# A Helical Minibinder Against Endonuclease MutS2

The starting design was a 67-residue minibinder that laid two helices against endonuclease MutS2 from Planctomycetota, possibly a single domain of that protein. All structures and binding outcomes described here came from computation, not experiment.

Target sequence: MSVFDKSQSQKGGFERLLAKIPGFKGYLSKECRRESDKIERDLIAKAFDESREPLRRTVQKVADTGNFDSLRCISGMEPLEKLIEKIGNRIRFADYGYSGFFDTIKVDDAALERMYQFDLGMYEKAEQLSKRTRELPGLAGDADALKAEIEMLTQLVREIDKEFDLREKVLLT

Starting binder: SSEEIEERLEQYDQEEERLAAEIKRLNKQLRENPGSPDAPELERQLRAVYAQYGQVAKEDIRLHLAQ

Predicted complex (target, then binder):
Amino acid sequence: MSVFDKSQSQKGGFERLLAKIPGFKGYLSKECRRESDKIERDLIAKAFDESREPLRRTVQKVADTGNFDSLRCISGMEPLEKLIEKIGNRIRFADYGYSGFFDTIKVDDAALERMYQFDLGMYEKAEQLSKRTRELPGLAGDADALKAEIEMLTQLVREIDKEFDLREKVLLT
Amino acid sequence: SSEEIEERLEQYDQEEERLAAEIKRLNKQLRENPGSPDAPELERQLRAVYAQYGQVAKEDIRLHLAQ
């Protein structure tokens, strides 16, 4: 059973699910879909923006403490910060023409369910990105933990970028 | 080569900056002139610039991930 079941007995459950992703309800009407898309993309891009300063702060803290093993992690942090900038901007500035999903008078439940799963997945991963980078400066003195976390964060942003590609296909089909 | 990759990344940065500025300019015009007879053409231009930005950004990201 999809999260968009038309049953009246599930209407309250559907509304609660829509509350997990701010602005997602706008996909229900053709008139609001572009605004909903912008809201969701701006939320994700904001989390990317918020992640960059803690990462730069971690580089500075590693340099200031002089922990030799942690200094080797700087070469991984600088590419990660660039990826966060580039992927965040890609998401922020995306616009998908006016065909397919945006122009359909009534989007079927399968398409709405796919959009919900993409938006939820990307939103949750973006929240994790923001949270984990905020905690990153605390790892500056632990080179093994810092290296492992940088690798995990790099994979996380890669997954968000791939998921955005899939979301794009739904909007353009 | 390493020099060719670095040059290509710089070209992507420059093109992304130019396209982002154009997106900002076109959005400002649409926001400030709602209902203008020019709005359909501005919207067409905006969508074209978004598409260009998306292509450059995808190539830029793929090159970064390959390193």

The binder's Asp13, Glu16 and Asp60 formed salt bridges with target Lys86, while its Ala20, Ile23, Tyr50 and Tyr53 gathered around target Phe93. Farther along the second helix, binder Ala57, Lys58 and Ile61 lay against target Arg90, and binder Leu65 met target Leu83 and Arg158. Each variant was compared with the baseline, the best design up to that point.

## Arginine in place of Lys24

Arginine in place of Lys24 was predicted to improve binding. The lysine, on the binder's first helix, had no steady contact with the target, whereas arginine grazed target Phe93. Its flat guanidinium group may have suited the aromatic ring, although the contact was marginal. This variant became the baseline.

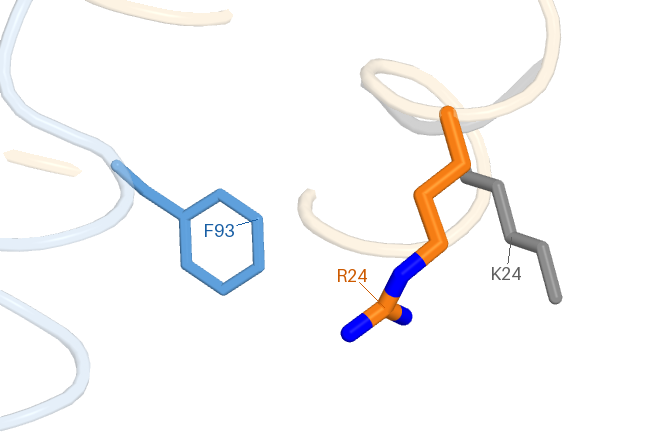
Arginine (orange) in place of binder Lys24 (gray), with target Phe93 (blue). Each close-up shows one of several predicted models, with close polar atoms joined by dashes; the text counts only contacts that most of the models share.

## Serine in place of Ala51

Once serine replaced Ala51, the design became a far weaker binder in the prediction. Neither side chain at this second-helix position steadily touched the target, and binder Tyr50 gained contact with target Tyr96. The contacts did not explain the loss, and alanine stayed.

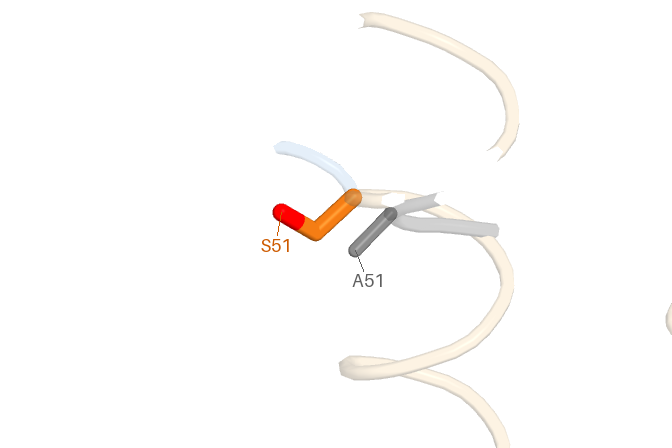
Serine in place of binder Ala51, with no target residue close enough to show.

## Arginine in place of Tyr53

Arginine in place of Tyr53 appeared to impair modeled binding severely. The tyrosine had rested against target Asn89 and Phe93, but the variant could not be placed reliably on the target. A flexible, charged chain was presumably a poor replacement for a broad aromatic surface. Tyrosine was retained.

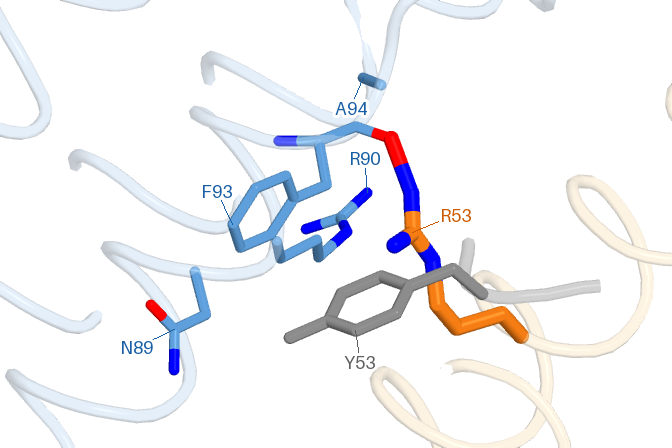
Arginine in place of binder Tyr53, with target Asn89, Arg90, Phe93 and Ala94.

## Tryptophan in place of Asp60

When tryptophan replaced Asp60, predicted binding fell sharply. From the second helix, the aspartate had lain against target Lys86 and paired with its charge. No trustworthy arrangement emerged for the variant, which was set aside. Lost charge, added bulk or both could have been responsible.

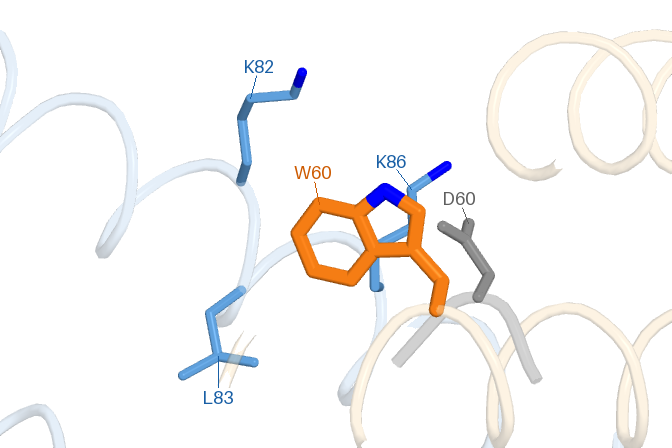
Tryptophan in place of binder Asp60, with target Lys82, Leu83 and Lys86.

## Serine in place of Arg47

Serine was modeled in place of Arg47, and it was predicted to impair binding. In the baseline, this second-helix arginine brushed the target's loop residues Asp95 and Gly97. Serine kept only a faint contact with Asp95, perhaps being too short to engage the loop. Elsewhere, binder Ile61 gained contact with target Asp161, but binder Lys58 and His64 parted from target Glu168 and Lys82, respectively. The baseline stood.

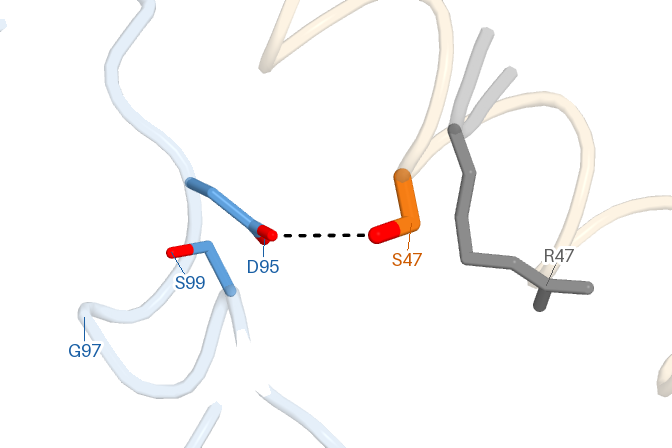
Serine in place of binder Arg47, with target Asp95, Gly97 and Ser99.

## Glutamine in place of Asp60

With glutamine in place of Asp60, binding was predicted to be much poorer. The variant's position on the target was uncertain, and it was dropped. Glutamine is polar and far smaller than tryptophan, yet cannot form a salt bridge with target Lys86, which pointed to the missing charge as the shared problem.

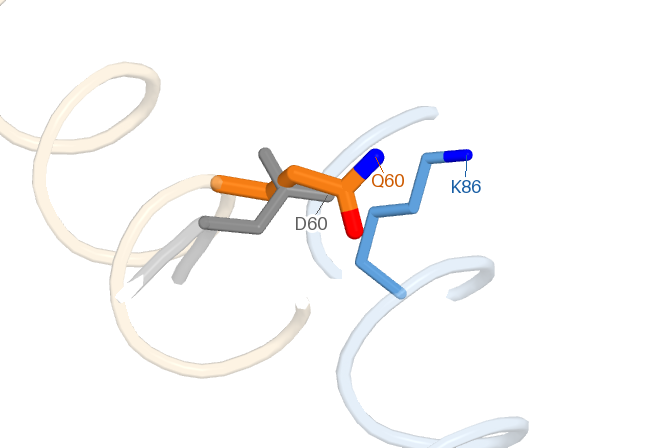
Glutamine in place of binder Asp60, with target Lys86.

## Arginine in place of Lys58

Arginine in place of Lys58 was expected to weaken binding greatly. The lysine had lain against target Arg90, despite their like charges, and formed a salt bridge with target Glu168. Arginine paired with target Asp165 instead and lost the packing against Arg90 while remaining near its charge. That exchange may have been unfavorable in this setting, and lysine was kept.

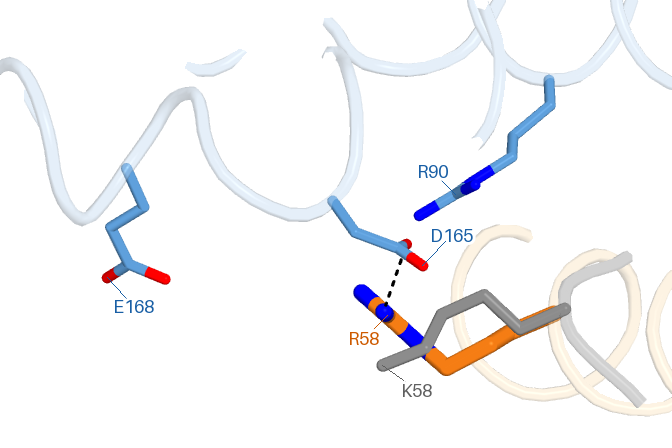
Arginine in place of binder Lys58, with target Arg90, Asp165 and Glu168.

## Lysine in place of Glu16

Once lysine replaced Glu16, the computed binding became far weaker. The glutamate had reached from the first helix to form a salt bridge with target Lys86. Reversing its charge plausibly turned attraction into repulsion, though the modeled complex was too uncertain to show this. The substitution was discarded.

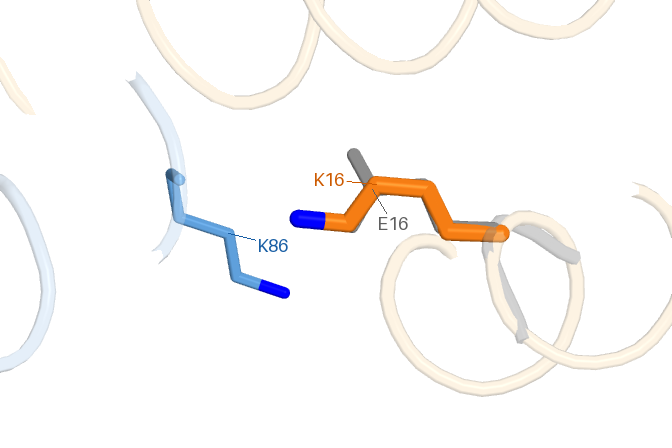
Lysine in place of binder Glu16, overlaid on the earlier design's pose, with target Lys86.

## Leucine in place of Asp60

Leucine in place of Asp60 appeared to impair computed binding heavily. It still lay against target Lys86, but without the salt bridge. New contacts from binder Leu30 and Leu46 to target Tyr98, and from binder Ile61 to target Asp161, did not compensate. Aromatic, polar and aliphatic replacements had now all fared badly, suggesting that the negative charge mattered most. Aspartate stayed.

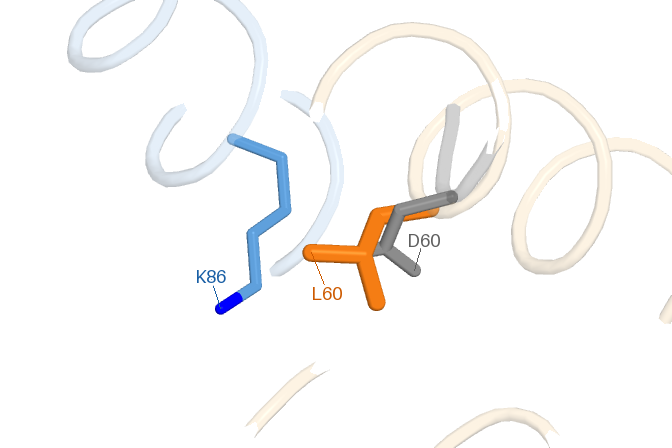
Leucine in place of binder Asp60, with target Lys86.

## Histidine in place of Arg47

When histidine replaced Arg47, predicted binding rose. Where arginine had only skimmed the target loop, histidine settled against target Asp95 and formed a hydrogen bond with it. The compact ring may have positioned a donor better than either long arginine or short serine. Although binder Lys58 lost its salt bridge with target Glu168, the variant became the baseline, carrying Arg24 and His47.

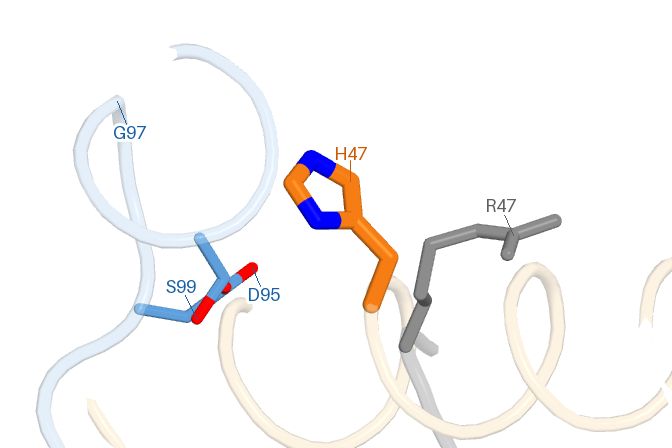
Histidine in place of binder Arg47, with target Asp95, Gly97 and Ser99.

## Alanine in place of Ile23

Alanine was modeled in place of Ile23, and it was predicted to weaken binding greatly. Both side chains touched target Phe93 from the first helix, so the partner was unchanged. A methyl group presumably covered much less of the ring than the branched isoleucine, which was retained.

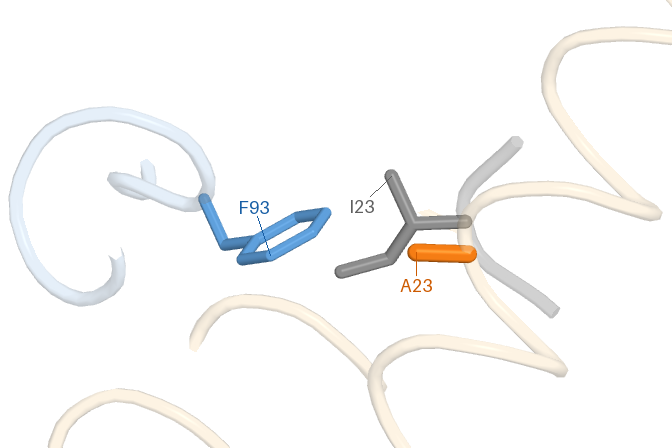
Alanine in place of binder Ile23, with target Phe93.

## Alanine in place of Leu65

With alanine in place of Leu65, binding was expected to be far poorer. Near the end of the second helix, leucine had fitted against target Leu83 and Arg158, whereas alanine scarcely reached Arg158 and lost Leu83. The likely cost was buried nonpolar surface, so leucine remained the better fit and stayed.

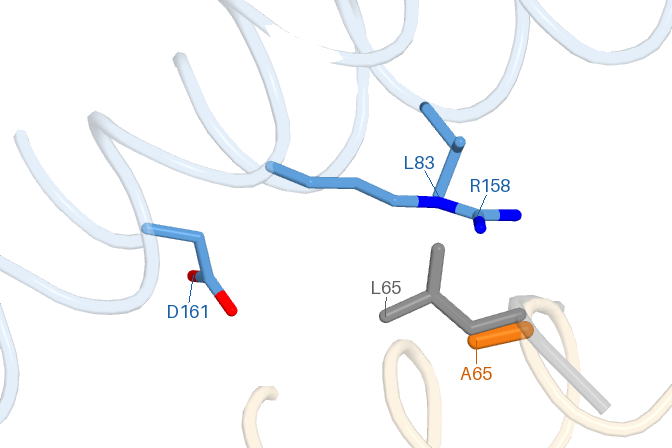
Alanine in place of binder Leu65, with target Leu83, Arg158 and Asp161.

## Phenylalanine in place of Tyr50

Phenylalanine in place of Tyr50 was predicted to impair binding severely. The ring still met target Phe93 and Asp95 but exchanged target Ala94 for Tyr98. Binder His47 gained packing and a hydrogen bond with target Ser99, while binder His64 lost target Lys82. Removing the hydroxyl may have shifted how the helix sat, though no hydrogen bond from that group to the target was evident. Tyrosine was kept.

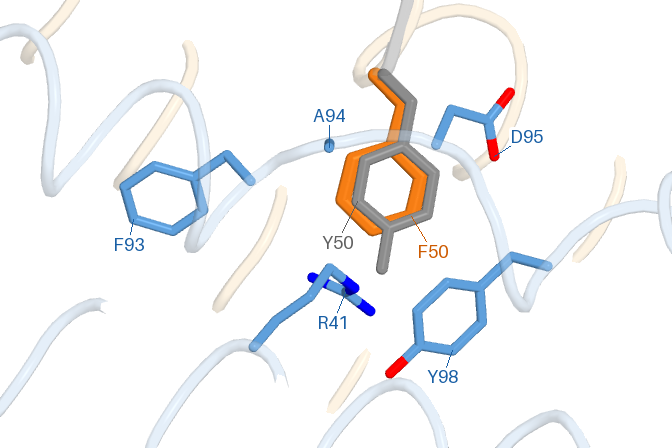
Phenylalanine in place of binder Tyr50, with target Arg41, Phe93, Ala94, Asp95 and Tyr98.

## Arginine in place of His64

Once arginine replaced His64, the design became a tighter binder in the prediction. Histidine, late in the second helix, had touched only target Lys82, while arginine extended across target Lys82, Leu83 and Lys86. The broader packing apparently outweighed the like charge near Lys86, which the binder's acidic residues may have offset. The charge of binder Lys58 also no longer sat close to that of target Arg90. Arg64 joined the baseline.

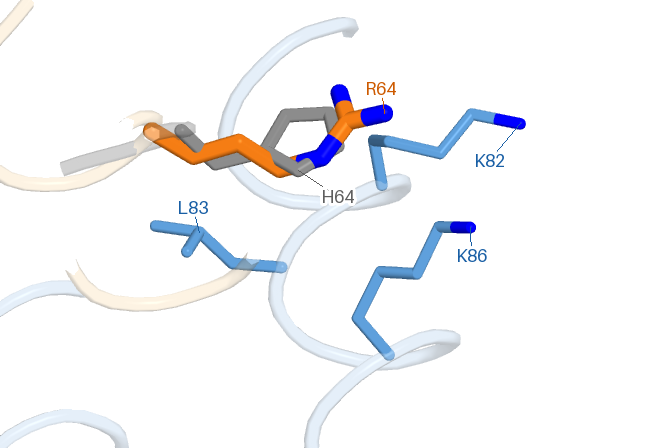
Arginine in place of binder His64, with target Lys82, Leu83 and Lys86.

## Serine in place of Ala51, revisited

On this baseline, serine in place of Ala51 appeared to have little effect on predicted binding. Again neither residue held a target contact, though binder His47 gained one with target Tyr96. The earlier penalty was absent with His47 and Arg64 present, for reasons the contacts did not reveal. Alanine remained.

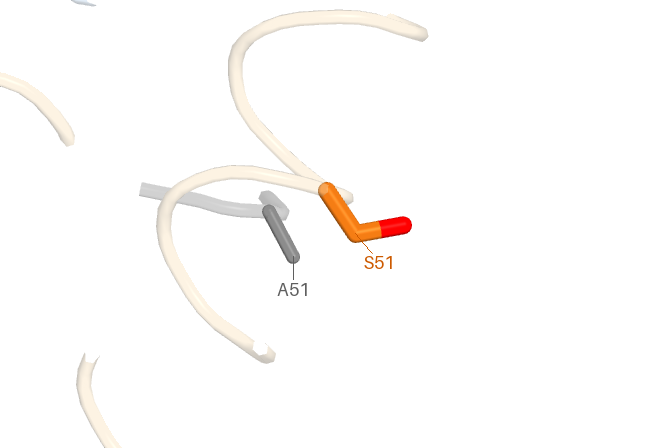
Serine in place of binder Ala51, with no target residue near enough to be drawn.

## Arginine in place of Lys58, revisited

When arginine again replaced Lys58, predicted binding stayed roughly flat. Arginine traded packing against target Arg90 for a salt bridge with target Asp165 and brought its charge near Arg90, while binder Glu43 approached the like-charged target Asp103. This time there was no bridge to target Glu168 to lose, which may partly explain the milder result. The substitution was not adopted.

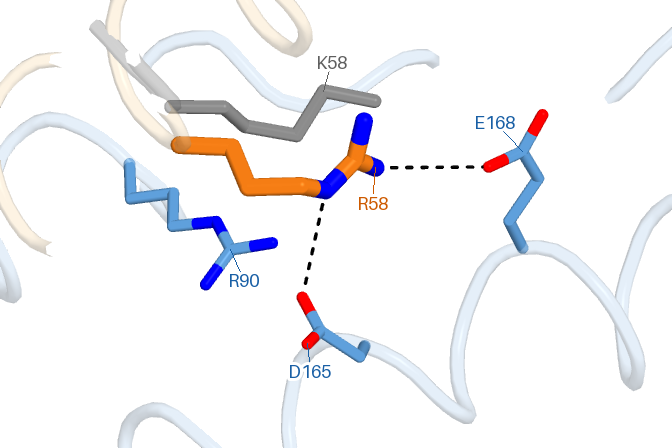
Arginine in place of binder Lys58, with target Arg90, Asp165 and Glu168.

## The resulting design

The best design carried arginine in place of Lys24, histidine in place of Arg47 and arginine in place of His64. It was predicted to bind far better than the starting design, and its interface was modeled with confidence.

Final binder: SSEEIEERLEQYDQEEERLAAEIRRLNKQLRENPGSPDAPELERQLHAVYAQYGQVAKEDIRLRLAQ

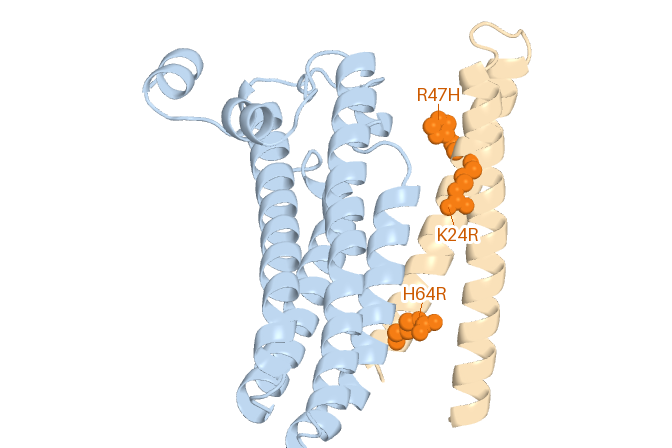
The final complex, with the target pale blue, the binder pale orange, and binder Arg24, His47 and Arg64 as orange spheres.

## What the target asked of a binder

The predictions favored acidic side chains around target Lys86, supplied by binder Glu16, Asp60 and the untested Asp13. Around target Phe93 they favored substantial nonpolar and aromatic surfaces from binder Ile23, Tyr50 and Tyr53, with Arg24 alongside. At one end of the interface they preferred histidine at binder position 47, hydrogen-bonded to target Asp95. At the other they preferred side chains long enough to reach target Leu83, as binder Arg64 and Leu65 did.

They disfavored neutralizing binder Asp60, reversing the charge of Glu16, trimming Ile23 or Leu65 to alanine, and placing serine at position 47 or arginine at position 53. Even conservative changes warranted caution: phenylalanine did not stand in for Tyr50, and serine at position 51 or arginine at position 58 was harmful or neutral depending on the surrounding design.